Side-chain recognition between a minibinder and a Williamsia anti-anti-sigma factor

A methionine on a surface loop, with a leucine beside it, marked one end of the binding site on this target, an anti-anti-sigma factor from Williamsia. The site continued past a cysteine to a helix bearing arginines and nonpolar side chains. All structures and effects on binding described here were computed, and none was measured in an experiment.

The target sequence, possibly one domain of the protein, was: MTSDLLPTNADSRQTASFHPAKWAFSVSVDAVTDRHALVRVHGDVDMLTSPRLLACINDAIVGYSEVTVDLSDVNFFSCAAAEIILAAYTRRPEGFRILAPSRAARRVLDLFENDRLFYDIGLESRP

The starting binder, 91 residues long, was: SFKERKFAFLMILNRILGSMIRLEFEGITEEGLKKVRKDVEKLIESYPEITTKEVEENLRFALEEFAKKEPEKAYAALKALLRVYFIVKKM

Folding the sequences together gives this model.
């Protein structure tokens, strides 16, 4: 556990001078094309950070016909996070996908016992 | 106020559920269990007006099954706790 700020790779080193104590939550939107937004999520998604995730997903859905939410850098995925993902999918099942959810995140989503198709997009990247 | 206590309850419960699921798939460690147990005790001791007997029983059962390295047996309890999460949110 180290200092907070510097976005460093997860390298092990002998002389670490900056170590973030925790990976800071962040969310950003990249336009892959004029029709496709990639929402990149980092860190922990809990009740404190999920409002920012929700706002970002809502903006992406309004602005793009295709939205992919990249969960590959999410360290902690809570039921508040799952609630947001499932609500977004339910609102727009065409053109909403998630990418690289951890096994734990998939299990949290499964507790909701919602759209079976939604879980398939988390498991199947393509034909 | 009740609103503040509700938020704290939901935050802790949310953390318990996420942490247990993470432990299930990334490995049940003693350190991880201690942290979850601490949160469970916090809910039981500090929020008795929200943590009904049924909620307490599900929390303790899930902890016990995880401690025995049988997390799949806790699935029904985890689902019941998720329902509690949504019930309390609407209060």
């Amino acid at each position: 556990m180290t200092s907070d700020l510097l976005p460093t790779n997860a390298d092990s080193r002998q002389t670490a001078s900056f170590h973030p104590a925790k990976w800071a939550f962040s969310v950003s939107v990249d336009a892959v094309t004029d029709r496709h937004a990639l929402v990149r999520v980092h860190g922990d998604v809990d009740m404190l950070t999920s409002p920012r995730l929700l706002a970002c997903i809502n903006d992406a859905i309004v602005g793009y016909s295709e939205v992919t939410v990249d969960l590959s850098d999410v360290n902690f995925f809570s039921c508040a996070a799952a609630e947001i993902i499932l609500a977004a999918y339910t609102r727009r099942p065409e053109g909403f996908r998630i990418l690289a959810p951890s096994r734990a995140a998939r299990r949290v989503l499964d507790l909701f016992e919602n759209d079976r198709l939604f879980y398939d997009i988390g498991l199947e990247s393509r034909p | 106020s009740f609103k503040e206590r509700k938020f704290a309850f939901l935050m802790i419960l949310n953390r318990i559920l996420g942490s247990m699921i993470r432990l299930e798939f990334e490995g049940i460690t003693e350190e991880g269990l201690k942290k979850v147990r601490k949160d469970v005790e916090k809910l039981i001791e500090s929020y008795p007006e929200i943590t009904t007997k049924e909620v307490e029983e599900n929390l303790r059962f899930a902890l016990e099954e995880f401690a025995k390295k049988e997390p799949e047996k806790a699935y029904a309890a985890l689902k019941a706790l998720l329902r509690v999460y949504f019930i309390v949110k609407k209060m």

The binder engaged the site through its first and fourth helices. From the first, F7, L10 and M11 gathered around target M47, N14 hydrogen-bonded to the target's S78–A80 segment, and I21, E24 and F25 met target R107. From the fourth, Y75, L82, Y85, F86 and K89 covered a surface formed by target C79, E83, L111 and F112. Each variant carried one substitution in the binder and was compared with the best design so far.

The first variant, R60Y, was predicted to bind much more tightly and became the best design so far. Position 60 lay in the third helix, where neither arginine nor tyrosine made lasting contact with the target. The contacts did not explain the gain, although an effect on the binder's own fold was possible.

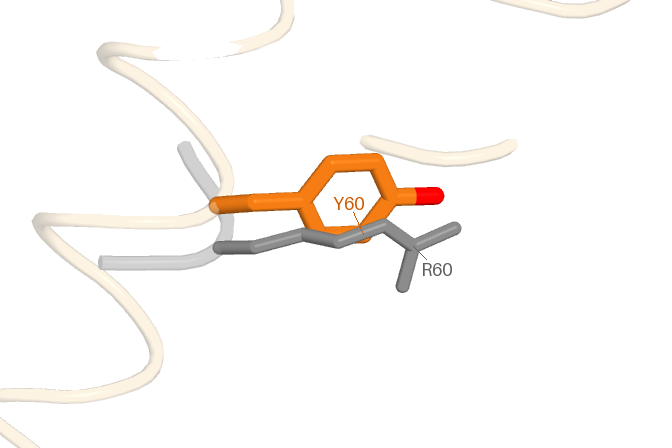
R60Y is shown with no target residue close enough to draw; in the close-ups, old side chains are gray, new ones orange and target residues blue. Throughout, dashed lines are the polar contacts of just the one model drawn; only those that persist from model to model count as bonds in the text.

M11E was expected to reduce affinity sharply and was dropped. The methionine had rested against target M47 and L48, and with glutamate no reliable binding arrangement emerged. A carboxylate is costly to strip of water, and these nonpolar partners probably offered it no compensation.

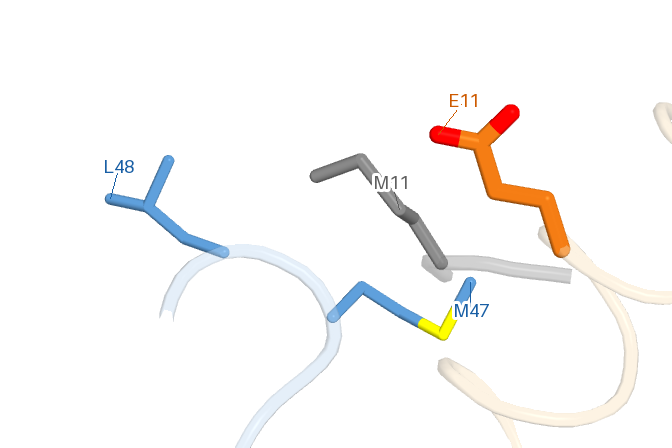
M11E is shown with target M47 and L48.

With G18L, the binder was predicted to bind far more weakly, so glycine stayed. G18, in the first helix, had only grazed target F76, whereas leucine pressed against it. New contacts appeared, including a salt bridge from binder E72 to target R107, but N14 lost its hydrogen bond to the target's A80 backbone and I21 lost touch with target R107 and L111. The added bulk may have disturbed the seating of the helix.

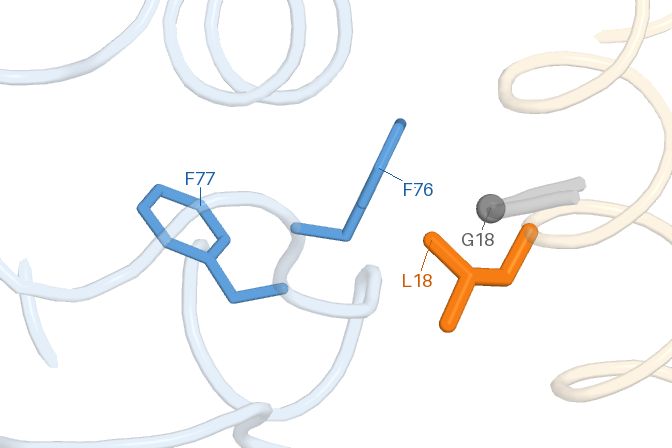
G18L is shown with target F76 and F77.

A74V was expected to enhance affinity greatly and was carried forward with R60Y. Neither residue at this fourth-helix position touched the target steadily, but the interface changed elsewhere. Binder L78 gained contact with target R107, and M11 with target D46. Binder N14 left target M47 and gave up hydrogen bonds to S78 and the A80 backbone, settling against S78 instead. The larger valine may have acted indirectly, by adjusting how the binder's helices fitted together.

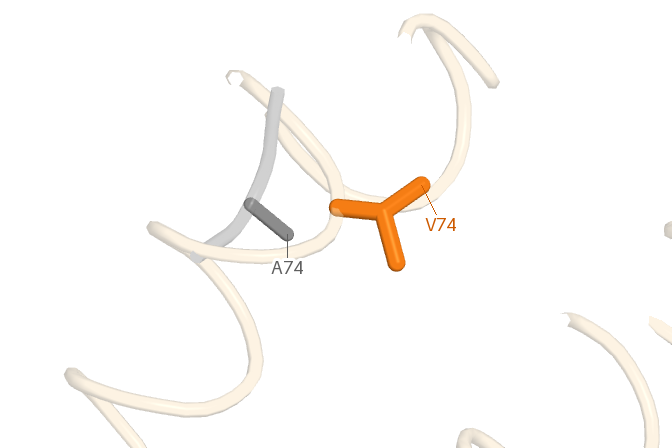
A74V is shown with no target residue near enough to draw.

A large loss of affinity was predicted for L78M, which was set aside. Binder L78, in the fourth helix, had lain against target R107 and L111, and the methionine variant could not be placed on the target with confidence. Methionine is also nonpolar, so the result suggested a need for leucine's particular branched shape.

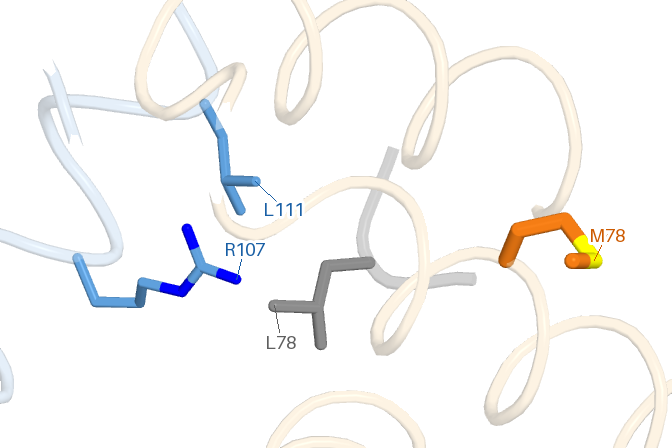
L78M is shown with target R107 and L111, the variant overlaid on the earlier design's pose.

The Y85A variant was predicted to bind much more weakly and was not kept. On the fourth helix, the tyrosine had contacted target C79 and E83 while hydrogen-bonding to E83 and the A80 backbone. Alanine left the binding mode uncertain. The ring and its hydroxyl were removed together, so their contributions could not be separated.

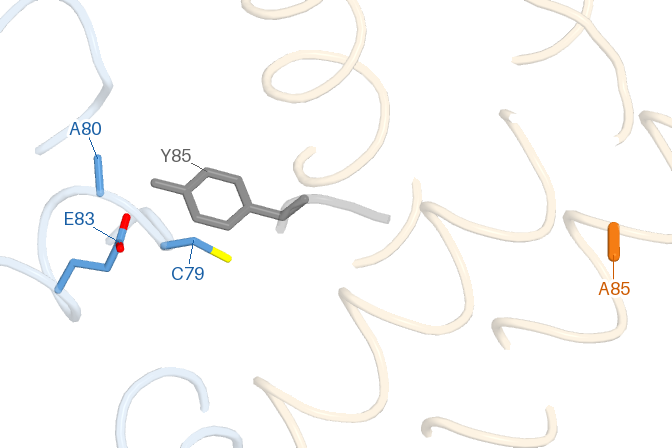
Y85A is shown with target C79, A80 and E83, the variant overlaid on the earlier design's pose.

L82M, in the same helix, was expected to reduce affinity greatly, and leucine was retained. L82 had nestled against target L111 and F112, but the variant yielded no dependable complex. The longer, more flexible methionine probably fitted this hydrophobic patch less snugly.

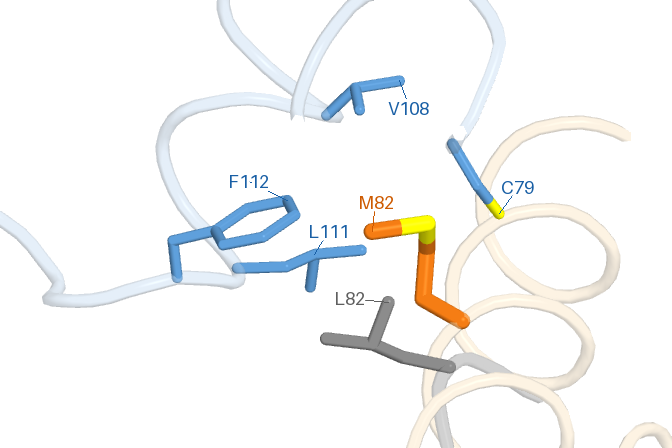
L82M is shown with target C79, V108, L111 and F112.

For G18F, the prediction was far weaker binding, and the substitution was discarded. The glycine's faint contact with target F76 gave way to an unresolved binding mode. Aromatic rings often pair well, but here there seemed to be no room for a second one.

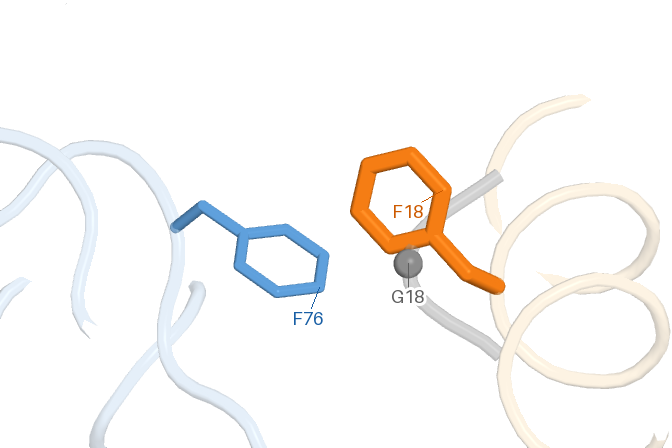
G18F is shown with target F76, the variant overlaid on the earlier design's pose.

L78E was expected to reduce affinity severely and was also left behind. Glutamate might in principle have paired with target R107, yet no credible arrangement replaced the leucine's contacts with R107 and L111. The position apparently called for a close nonpolar fit more than an opposite charge.

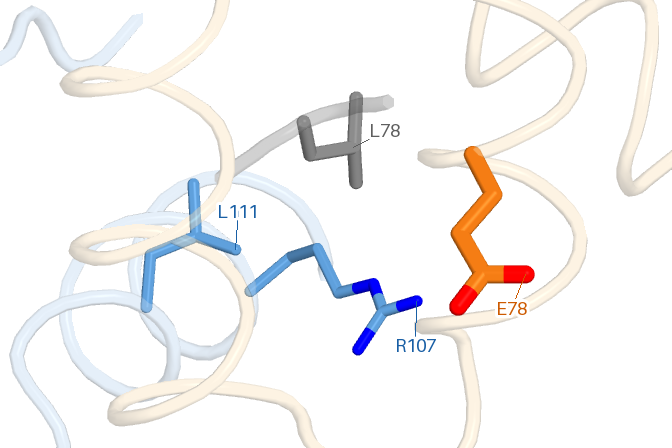
L78E is shown with target R107 and L111, the variant overlaid on the earlier design's pose.

The R22E variant was predicted to bind more tightly, and it joined R60Y and A74V in the best design so far. This first-helix arginine had hydrogen-bonded to the target's N75 backbone at the start but no longer held any steady contact. Glutamate merely brushed target R103 and A104. With no salt bridge evident, the benefit may have come from replacing a positive charge with a negative one near the target's arginines.

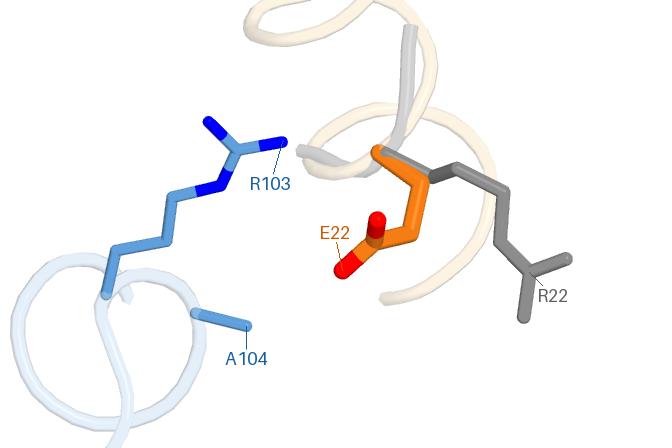
R22E is shown with target R103 and A104.

E24R was expected to reduce affinity by a wide margin, so glutamate remained. E24 had formed a salt bridge with target R107, whereas arginine made only glancing contact with target L111. Binder K89 gained contact with target E83, but binder R15 lost its salt bridges to target D44 and D46 and its contact with F76. Turning an attraction into a likely repulsion seemed to unsettle the first helix well beyond the substituted position.

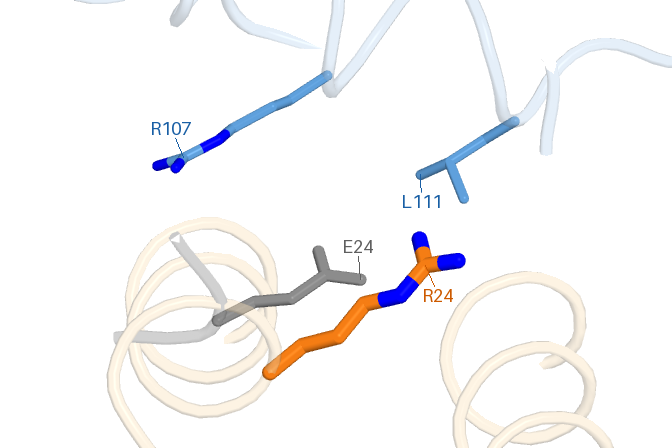
E24R is shown with target R107 and L111.

Much weaker binding was predicted for L10I, which was not adopted. L10 had leaned on target M47, and its isomer produced no trustworthy placement. Isoleucine branches nearer the backbone, which may have spoiled either the fit against the methionine or the local helix.

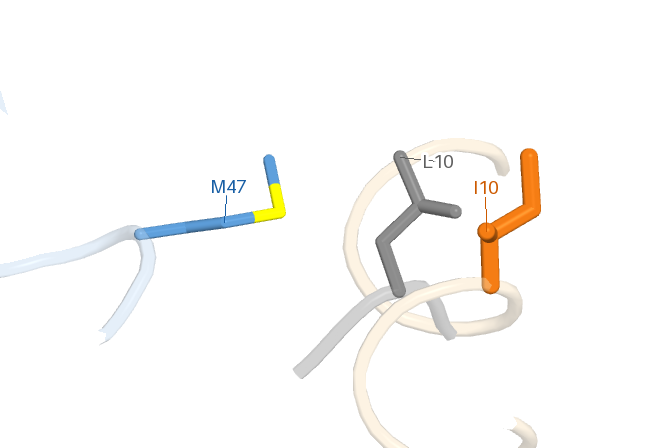
L10I is shown with target M47, the variant overlaid on the earlier design's pose.

I21Y was expected to reduce affinity and was passed over. Tyrosine preserved the isoleucine's contacts with target A104 and R107, reached V108 and hydrogen-bonded to the target's F77 backbone. Binder E22 also gained a salt bridge to target R103. These additions did not account for the decline, though fitting a large polar ring here may have carried a cost.

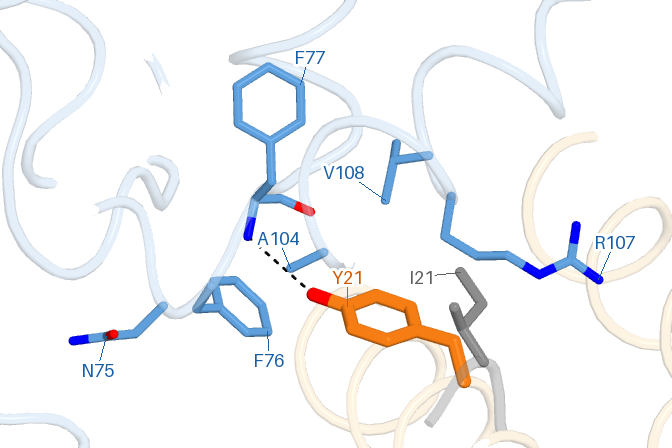
I21Y is shown with target N75, F76, F77, A104, R107 and V108.

The G18A variant was predicted to bind far more weakly, and glycine again stayed. Adding just a methyl group opposite target F76 left the complex poorly defined. Taken with leucine and phenylalanine, this suggested that the helix needed to approach the target too closely for any side chain, even though alanine usually favors helices more than glycine does.

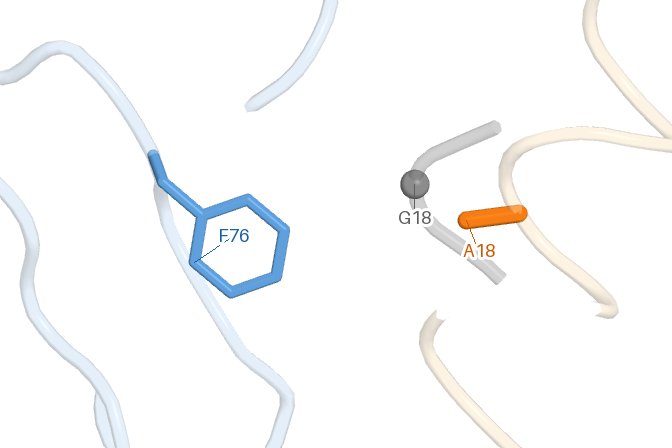
G18A is shown with target F76, the variant overlaid on the earlier design's pose.

With F7Y, affinity was expected to fall, and phenylalanine was kept. F7 had touched both target M47 and L48, while tyrosine held only M47. Binder E22 gained a salt bridge to target R103, but R15 lost its bridge to target D44. The hydroxyl may have shifted the ring away from part of this nonpolar loop.

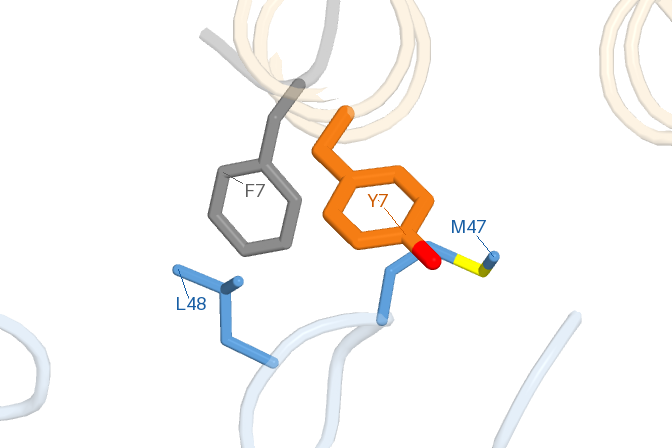
F7Y is shown with target M47 and L48.

L78V was predicted to bind much more weakly and went no further. The variant lacked a well-defined position on the target. Valine is shorter than leucine and perhaps could not span the distance to target R107 and L111.

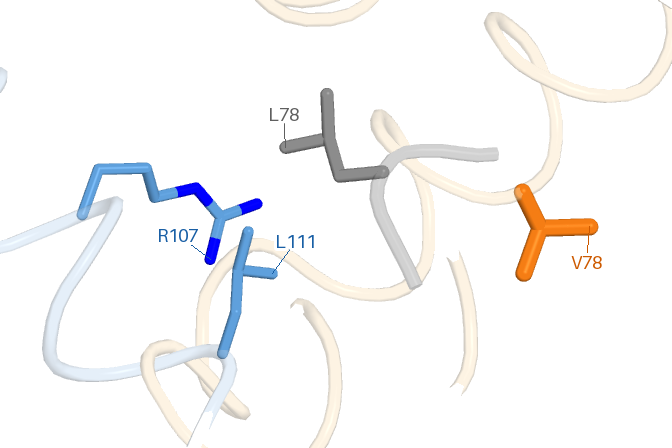
L78V is shown with target R107 and L111, the variant overlaid on the earlier design's pose.

F7I was expected to reduce affinity steeply and was not retained. Isoleucine kept no steady contact with the target, the binder shifted, and R15 lost its salt bridges to target D44 and D46. Since tyrosine had cost less, the reach and flat face of an aromatic ring appeared to matter against target M47 and L48.

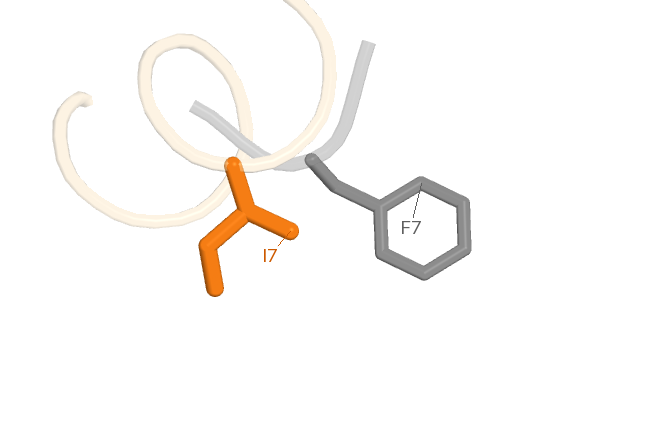
F7I is shown with the old binder overlaid on the new pose and no target residue near enough to draw.

The L78I variant was predicted to bind far more weakly, leaving leucine in place. Despite having the same volume, isoleucine gave no convincing complex in place of leucine's fit against target R107 and L111. Together with methionine, glutamate and valine, it pointed to a requirement for shape as well as hydrophobicity.

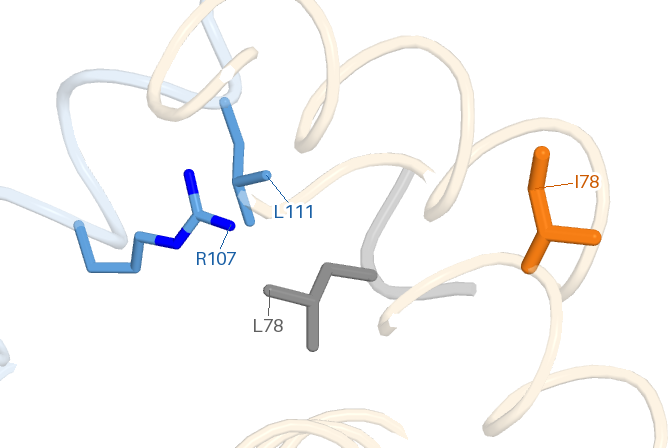
L78I is shown with target R107 and L111, the variant overlaid on the earlier design's pose.

The best design overall was R60Y+A74V+R22E. It was predicted to bind much more tightly than the starting binder, with a confidently modelled interface.

Its sequence was: SFKERKFAFLMILNRILGSMIELEFEGITEEGLKKVRKDVEKLIESYPEITTKEVEENLYFALEEFAKKEPEKVYAALKALLRVYFIVKKM

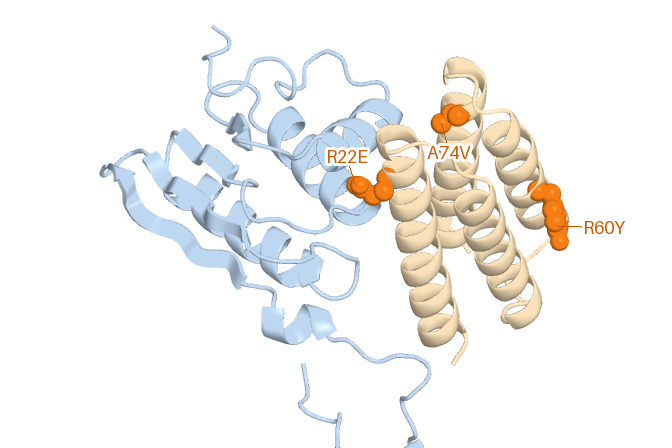
The whole final complex is shown with the target pale blue, the binder pale orange and the side chains that differ from the start as orange spheres.

The predictions favored a binder with closely fitted nonpolar side chains at both ends of the site. Target M47 and L48 were best served by phenylalanine at binder position 7 and methionine at 11, with leucine at 10 against M47. Around target R107, L111 and F112, the preferred residues were isoleucine at 21 and leucines at 78 and 82. Glycine at 18 left room for target F76, and tyrosine at 85 offered both a ring and hydrogen bonds near target C79, A80 and E83.

Complementary charges surrounded these contacts, with binder E24 paired to target R107 and E22 favored near R103. In the final model, binder R15 also paired with target D44 and D46, K79 with E113 and K89 with E83, while N14 hydrogen-bonded to the target's C79 backbone, although these positions were never varied. Away from the interface, tyrosine at 60 and valine at 74 brought the largest predicted gains. The predictions argued against a side chain at 18, acidic residues at 11 or 78, arginine at 24, tyrosine at 7 or 21, trimming Y85, and even conservative replacements of the leucines at 10, 78 and 82.